The surface this binder covered was a largely helical patch, mixing aromatic, aliphatic and polar side chains, on a tetratricopeptide repeat-containing protein from Pseudomonadota.

The target's sequence was: MKATTEILQLLSEVGYMACFKGDSVRSQAIMEGVDAIAREQSSIKMGVAVAKMYAGDMDGAISIFRDQVLAKEPDHMSAKCFLGIALNLSGEADEARTLFEEVSLRGNSDEKGIADFYLSK

The binder, a nanobody, started as: QVQLVESGGGLVQSGDSLRLSCTASGRTISTYDLGWYRQAPGKRRELVADISEDGSIEYADSVKGRFTISRDNTKDTVYLQMNSLKPEDTAVYYCNAFGRIMFLAYWGKGTQVTVSS

Predicted complex (target, then binder):
Amino acid sequence: MKATTEILQLLSEVGYMACFKGDSVRSQAIMEGVDAIAREQSSIKMGVAVAKMYAGDMDGAISIFRDQVLAKEPDHMSAKCFLGIALNLSGEADEARTLFEEVSLRGNSDEKGIADFYLSK
Amino acid sequence: QVQLVESGGGLVQSGDSLRLSCTASGRTISTYDLGWYRQAPGKRRELVADISEDGSIEYADSVKGRFTISRDNTKDTVYLQMNSLKPEDTAVYYCNAFGRIMFLAYWGKGTQVTVSS
């Protein structure tokens, strides 16, 4: 029962790669499968939410970022960054901007780059 | 993953022209919105010019009529022609690519443009 941590990590990496190559269907299936086994891990919840976002389910993604990831890790900068993107696409521009301002200040270099782009528009 | 490399920056005098180039490597950029941004010391990075994947162009008010953005998708390159340069154009100029499918942005490392009086 421990579908080993190594296998779950590998599947998560494949799921993220599928997202970044635009294959949201395979990404969603992989990440949901990993989530079903490795419950309560924030990194897995992030993958599920990101896959939902790229599949067009912004409300589902927002719910996971807010209620599952950020509820447990309030300073999770990647979650704030993607939540900002999802909110912006959903028309909640003011809330998105607040998140991007925080990410621009406290995120890593990749997160800051994304936040700075959205703030400069 | 897109890597962007800017070139063409330098020191020039007020009234001079300068042409910046930004070449992407790793992936074709034909589906990306491309842009030039600048950051002066102590200021936020701001949009200078943007050219969308469909060819639509937008300029900051401060550069309209003086700067021209263009793209060559066959060379994976975006250009910024800067005419009638002013000291207030002094900044690090950054190339940007935005992917509409993934909603992610990529930046170059920047090229310094300095305009002396």
């Amino acid at each position: 029962m421990k579908a080993t941590t190594e296998i779950l990590q590998l599947l998560s990496e494949v799921g993220y790669m599928a997202c970044f190559k635009g294959d949201s269907v395979r990404s969603q299936a992989i990440m949901e499968g990993v989530d079903a086994i490795a419950r309560e891990q924030s990194s897995i919840k992030m993958g599920v939410a990101v896959a939902k976002m790229y599949a067009g389910d912004m409300d589902g993604a927002i719910s996971i970022f807010r209620d599952q990831v950020l509820a447990k890790e309030p300073d999770h900068m990647s979650a704030k960054c993607f939540l900002g993107i999802a909110l912006n696409l959903s028309g909640e521009a003011d809330e998105a901007r607040t998140l991007f301002e925080e990410v621009s200040l406290r995120g890593n270099s990749d997160e800051k780059g994304i936040a700075d782009f959205y703030l400069s528009k | 993953q897109v890597q962007l490399v800017e070139s063409g920056g330098g020191l020039v005098q007020s009234g001079d022209s300068l042409r910046l180039s930004c070449t992407a490597s790793g992936r074709t950029i034909s589906t990306y919105d491309l842009g030039w941004y600048r950051q002066a010391p102590g200021k936020r990075r701001e949009l200078v010019a943007d050219i969308s994947e469909d060819g639509s162009i937008e300029y900051a008010d401060s550069v309209k009529g003086r700067f021209t953005i263009s793209r060559d998708n066959t060379k994976d390159t975006v250009y910024l022609q800067m005419n009638s340069l002013k000291p207030e154009d002094t900044a690090v100029y950054y190339c940007n690519a935005f992917g509409r499918i993934m909603f992610l942005a990529y930046w170059g490392k920047g090229t310094q443009v300095t305009v002396s009086s």

Every structure and binding effect described here was predicted by computer, and none was measured. Mutations were always in the nanobody, and residues were numbered sequentially along each chain rather than by an antibody scheme.

We begin in CDR3 with Phe98Ile, which was predicted to diminish binding. Neither the mutant nor the starting design could be placed confidently on the target, so contacts offered no explanation.

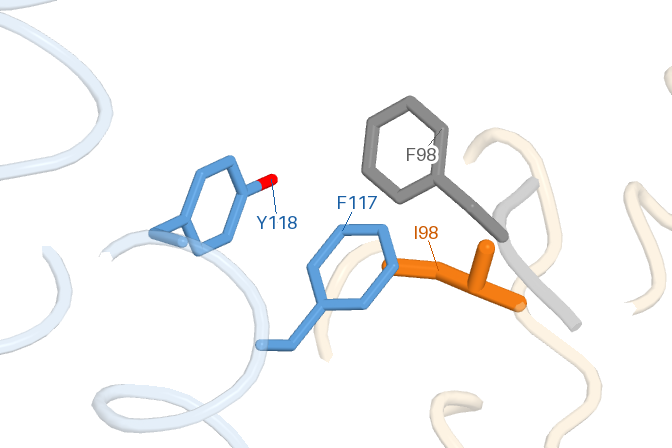
Phe98Ile beside target Phe117 and Tyr118, with the old side chain gray, the new one orange and target residues blue. Throughout, dashed lines are the polar contacts of just the one model drawn; only those that persist from model to model count as bonds in the text.

Phe98Leu was also a poorer predicted binder than the start. Its placement was uncertain too, but with two aliphatic replacements faring worse, we might suspect that the aromatic ring mattered.

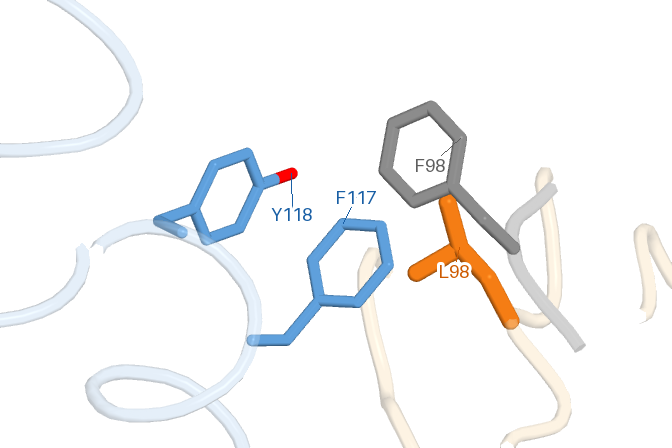
Phe98Leu beside target Phe117 and Tyr118.

Further along CDR3, Leu104Ile brought a predicted loss. It moved the side chain's branch closer to the backbone, but no reliable complex showed why that mattered. The start remained the best design so far.

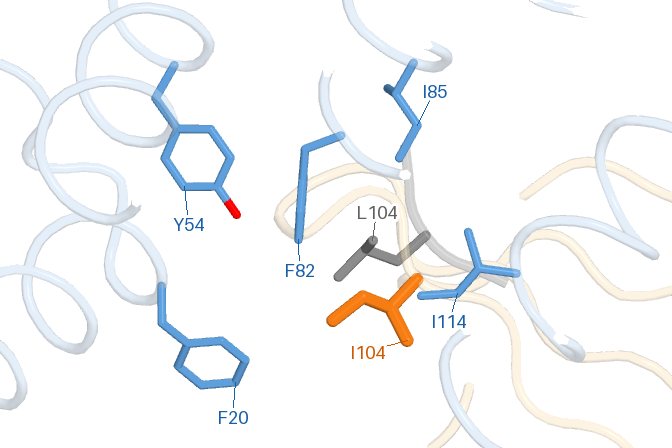
Leu104Ile among target Tyr54, Phe82, Ile85 and Ile114.

Next door, Ala105Pro was predicted to boost binding and was carried forward. The nanobody now took up a well-defined position, with Pro105 against target Ile114 and Phe117. Proline restricts the backbone and offers a small nonpolar ring, so it may have both shaped the loop and fitted this hydrophobic spot.

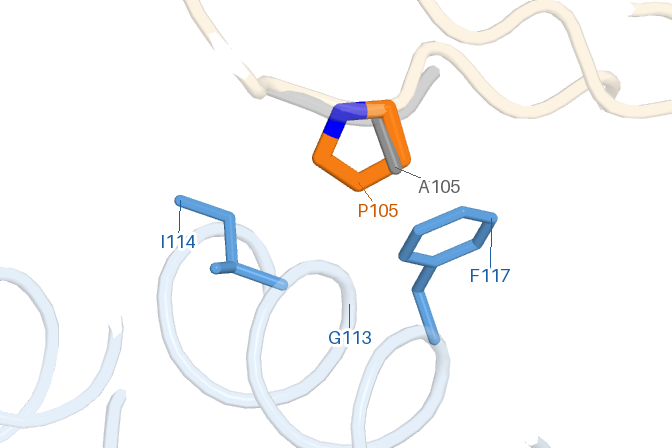
Ala105Pro with target Gly113, Ile114 and Phe117.

On that background, Met102Pro in CDR3 left predicted binding about the same and was not kept. Proline still touched target Tyr54 but lost methionine's backbone hydrogen bond to it. In the framework, Arg45 gained packing and a backbone hydrogen bond with target Asp116, while Tyr37 let go of target Ser120. These changes may have cancelled out.

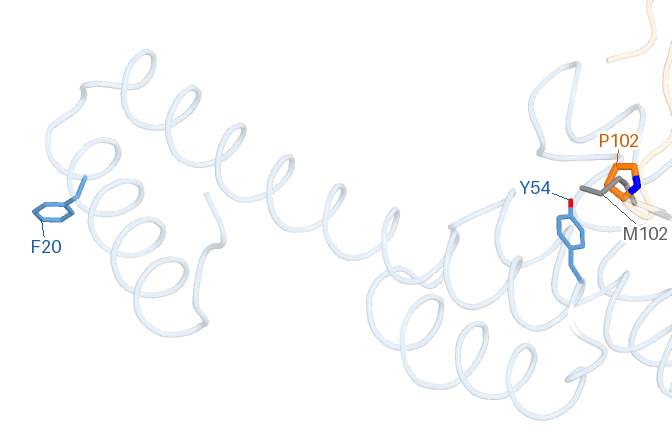
Met102Pro near target Phe20 and Tyr54.

Met102Leu with Leu104Met was predicted to be roughly neutral and was set aside. Leu102 kept both interactions with target Tyr54 and also reached Cys19 and Phe20, while Met104 met target Ile114 as leucine had. Touching more of the target brought no evident benefit.

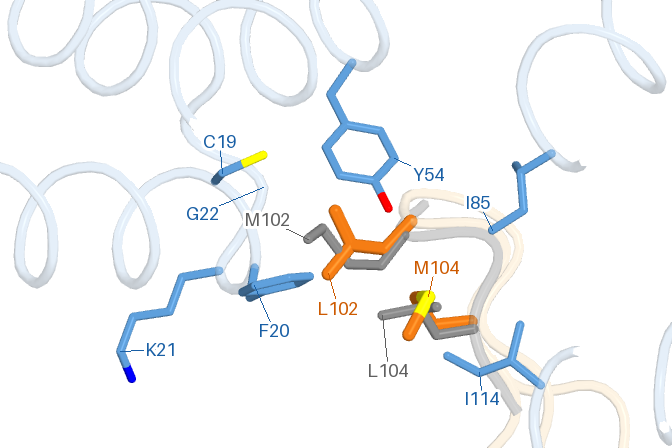
Met102Leu and Leu104Met with target Cys19, Phe20, Tyr54 and Ile114.

For Asp54Glu in CDR2, combined with Ile101Glu, Met102Leu and Pro105Ala in CDR3, the predicted effect was negative. Before and after, binder residue 54 had no lasting contact and residue 101 only grazed target Tyr54. Leu102 added target Phe20, whereas Ala105 kept target Phe117 but lost Ile114. Removing the proline was a plausible cause, though it was not isolated here.

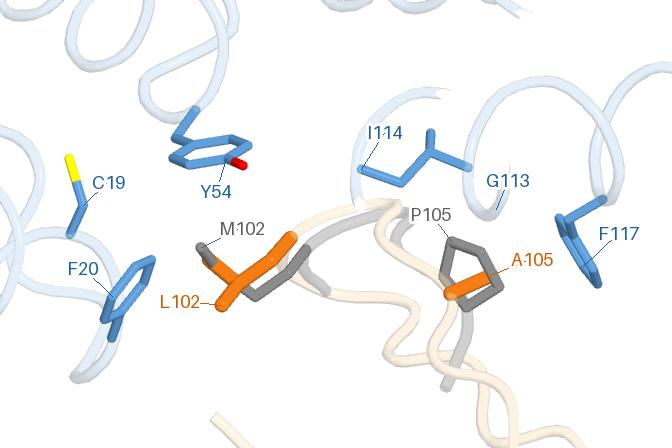
Met102Leu and Pro105Ala with target Phe20, Tyr54, Ile114 and Phe117.

Phe103Trp, in CDR3, gave a predicted gain and joined Pro105 in the best design so far. Phenylalanine had rested against target Tyr54, Ile85 and Leu89. Tryptophan exchanged Tyr54 for Met53 and Met58, keeping the other contacts and a backbone hydrogen bond to target Tyr118. Its larger ring probably filled this hydrophobic area better, even though binder Met102 lost its backbone hydrogen bond to Tyr54.

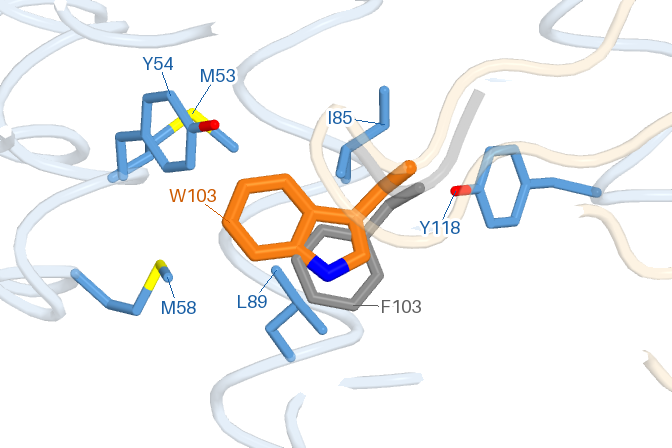
Phe103Trp among target Met53, Tyr54, Met58, Ile85, Leu89 and Tyr118.

Phe98Arg was predicted to diminish binding sharply. Phenylalanine had been lying against target Phe117 and Tyr118, and the mutant had no dependable placement. A flexible, charged chain was presumably a poor substitute among those rings.

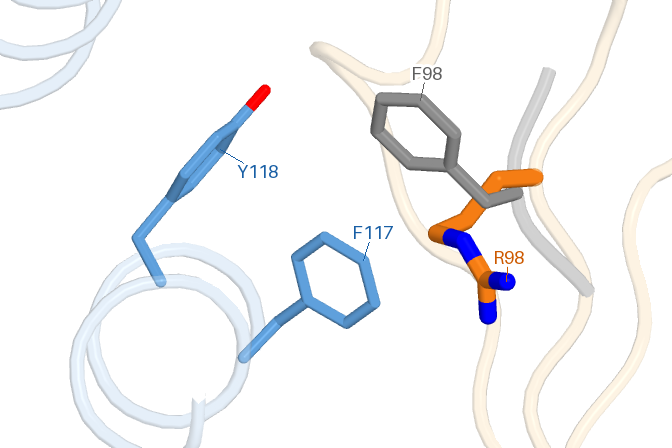
Phe98Arg laid onto the earlier design's pose, beside target Phe117 and Tyr118.

Pro105Ile made a far poorer predicted binder. Proline's fit against target Ile114 and Phe117 gave way to an uncertain complex. Since isoleucine is also nonpolar, proline's compact shape or backbone restraint seemed to be what counted.

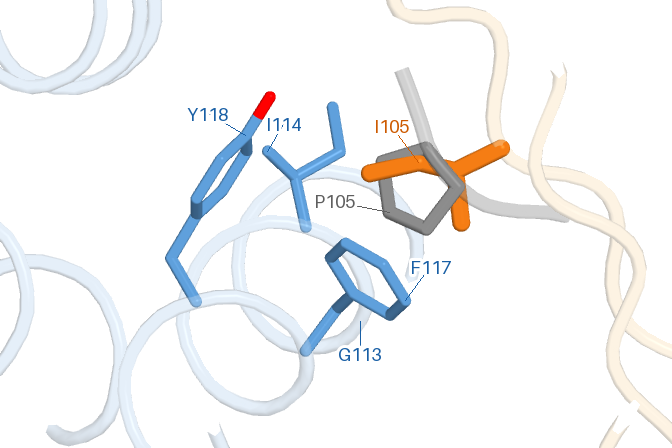
Pro105Ile with target Gly113, Ile114, Phe117 and Tyr118.

With Phe98Asn, the predicted loss was large, and the binding position again became unclear. A small polar amide probably could not replace the broad face that phenylalanine had offered target Phe117 and Tyr118.

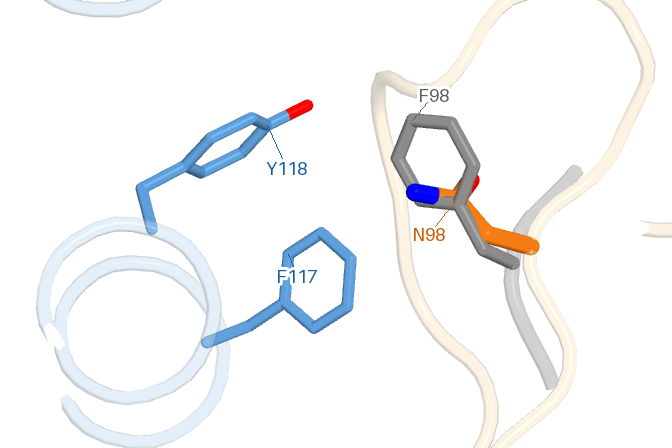
Phe98Asn beside target Phe117 and Tyr118.

Ile101Lys with Met102Asn had a positive predicted effect, and both were kept. Isoleucine had leaned on target Tyr54, which lysine only brushed, while Asn102 stayed against that ring as methionine had. The contacts did not explain the gain, nor could either mutation be credited alone.

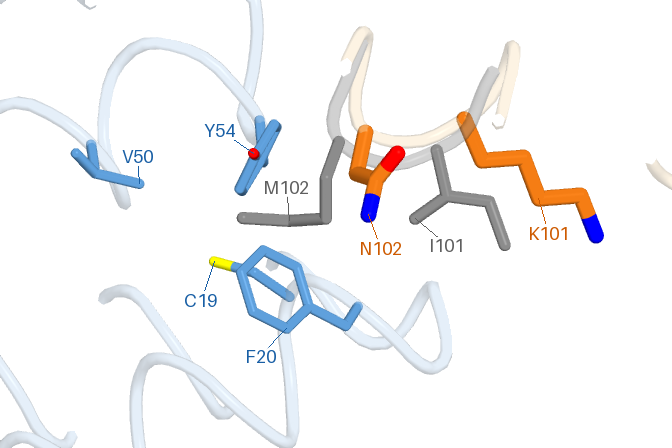
Ile101Lys and Met102Asn near target Cys19, Phe20, Val50 and Tyr54.

The next mutant combined Ile57Pro in CDR2 with Phe98Tyr, Gly99Asp and Leu104Met in CDR3. It was a better predicted binder, and all four were carried forward. Phe98 had by then been touching only target Phe117, whereas Tyr98 met both Phe117 and Tyr118 and hydrogen-bonded to the latter. Met104 preserved leucine's contacts with target Phe82 and Ile114, and binder residues 57 and 99 made no persistent contact in either form.

Elsewhere, binder Asp50 gained a salt bridge to target Lys121, binder Asn102 gained a hydrogen bond to target Tyr54, and binder Trp103 lost touch with target Met58. Keeping a ring at 98 while adding a hydroxyl was an appealing explanation, but the gain belonged to the whole set.

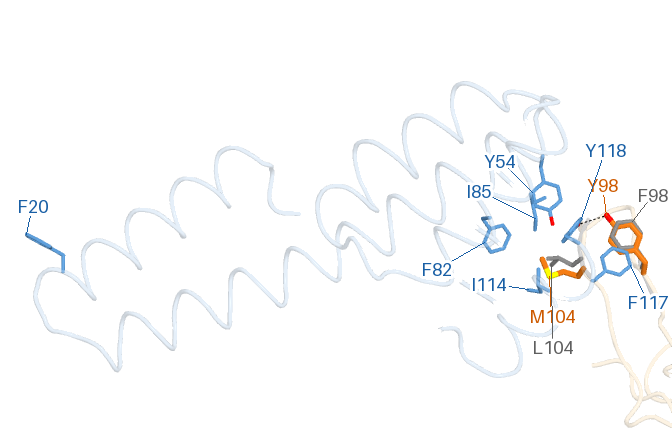
Phe98Tyr and Leu104Met with target Phe82, Ile114, Phe117 and Tyr118.

Asn96Arg with Asn102Asp, both in CDR3, had a strongly negative predicted effect. Asn96 had sat against target Phe117 and Asn102 had hydrogen-bonded to target Tyr54, but the mutant could not be positioned reliably. Bulk at 96, or new charge beside either ring, may have been responsible.

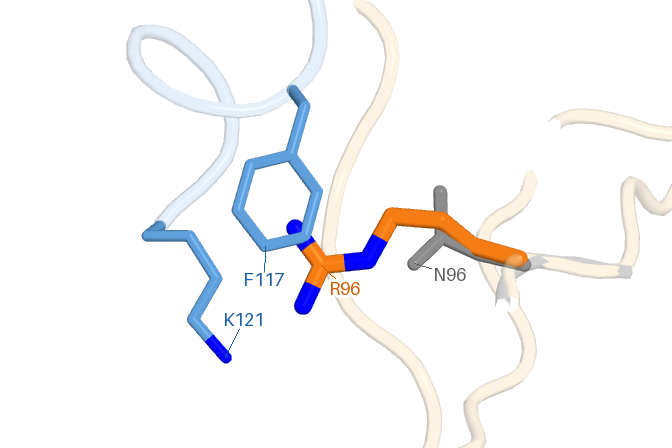
Asn96Arg laid onto the earlier design's pose, near target Phe117 and Lys121.

Tyr98Leu, Asn102Trp, Met104Trp and Pro105Gln together produced a large predicted loss. The old residues had supplied hydrogen bonds to target Tyr54 and Tyr118, and packing around Phe82, Ile114 and Phe117. No convincing complex remained, and the lost ring, lost proline and added bulk could not be disentangled.

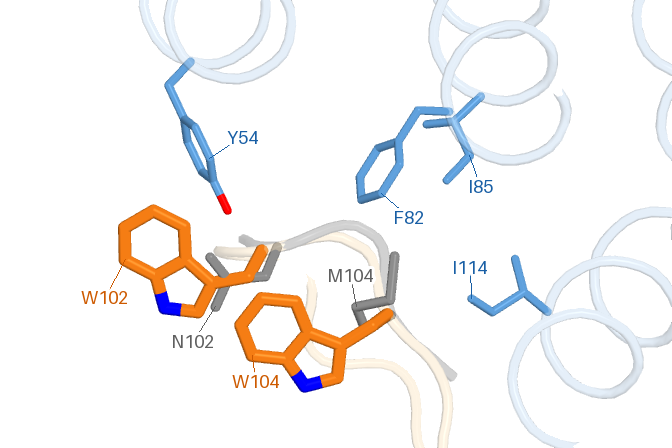
Asn102Trp and Met104Trp laid onto the earlier design's pose, with target Tyr54, Phe82, Ile85 and Ile114.

Tyr98Glu with Trp103Met was predicted to diminish binding greatly. Glu98 still touched target Phe117 but lost both packing and hydrogen bonding with Tyr118. It formed a salt bridge to target Lys121, while binder Asp50 lost its own. Met103 kept tryptophan's partners and added target Met58, and binder Arg45 engaged target Asp116. Those additions apparently could not make up for two missing aromatic rings.

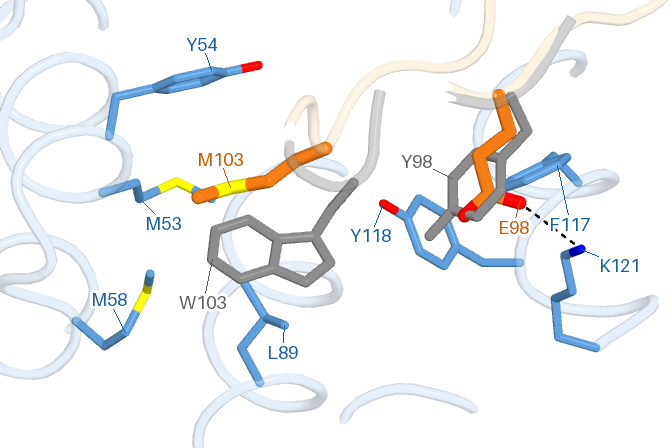
Tyr98Glu and Trp103Met, with the old binder laid onto the new pose, near target Met53, Met58, Phe117, Tyr118 and Lys121.

Asn96Tyr was a much poorer predicted binder than the best design so far. Either side chain lay against target Phe117. The mutant even added a hydrogen bond from binder Tyr37 to that residue's backbone, and brought binder Arg44 and Trp103 against target Asp116 and Met58, respectively. The contacts left the loss unexplained, although limited room at 96 would also fit the arginine result.

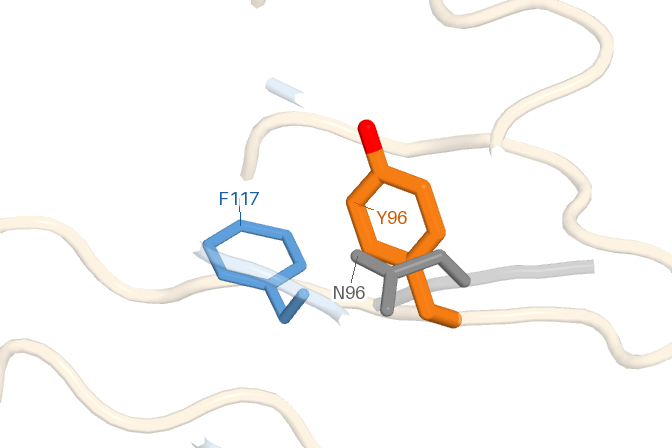
Asn96Tyr beside target Phe117.

The best design overall thus carried Ile57Pro, Phe98Tyr, Gly99Asp, Ile101Lys, Met102Asn, Phe103Trp, Leu104Met and Ala105Pro. It was a far better predicted binder than the start, with a confidently modelled interface.

Its sequence was: QVQLVESGGGLVQSGDSLRLSCTASGRTISTYDLGWYRQAPGKRRELVADISEDGSPEYADSVKGRFTISRDNTKDTVYLQMNSLKPEDTAVYYCNAYDRKNWMPYWGKGTQVTVSS

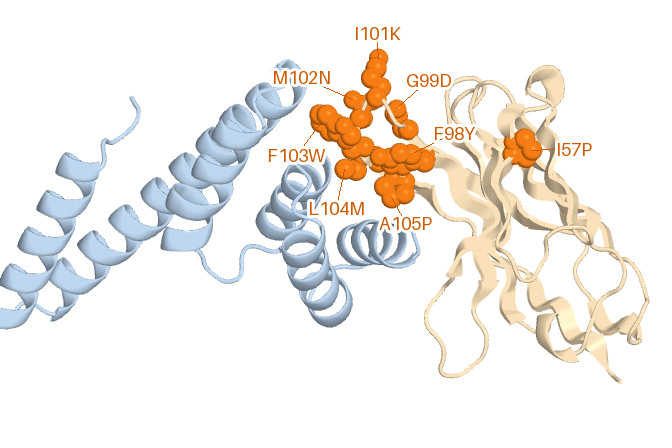
The whole final complex, with the target pale blue, the binder pale orange and side chains that differ from the start as orange spheres.

So what did this target want? The predictions favored a CDR3 with an aromatic ring at 98, tyrosine in the best design, against target Phe117 and Tyr118. They favored tryptophan at 103 over target Met53, Tyr54, Ile85 and Leu89, and proline at 105 against target Ile114 and Phe117. Leucine or methionine served at 104. Position 102 was more tolerant, with asparagine offering a hydrogen bond to target Tyr54. Around that core, framework Tyr37 and Trp107 helped cover target Phe117, and CDR2 Asp50 paired with target Lys121.

The predictions argued against nonaromatic residues at 98, replacing the proline at 105, enlarging Asn96 and, more tentatively, isoleucine at 104. On this surface, they seemed to reward well-fitted rings and a restrained loop more than extra contacts.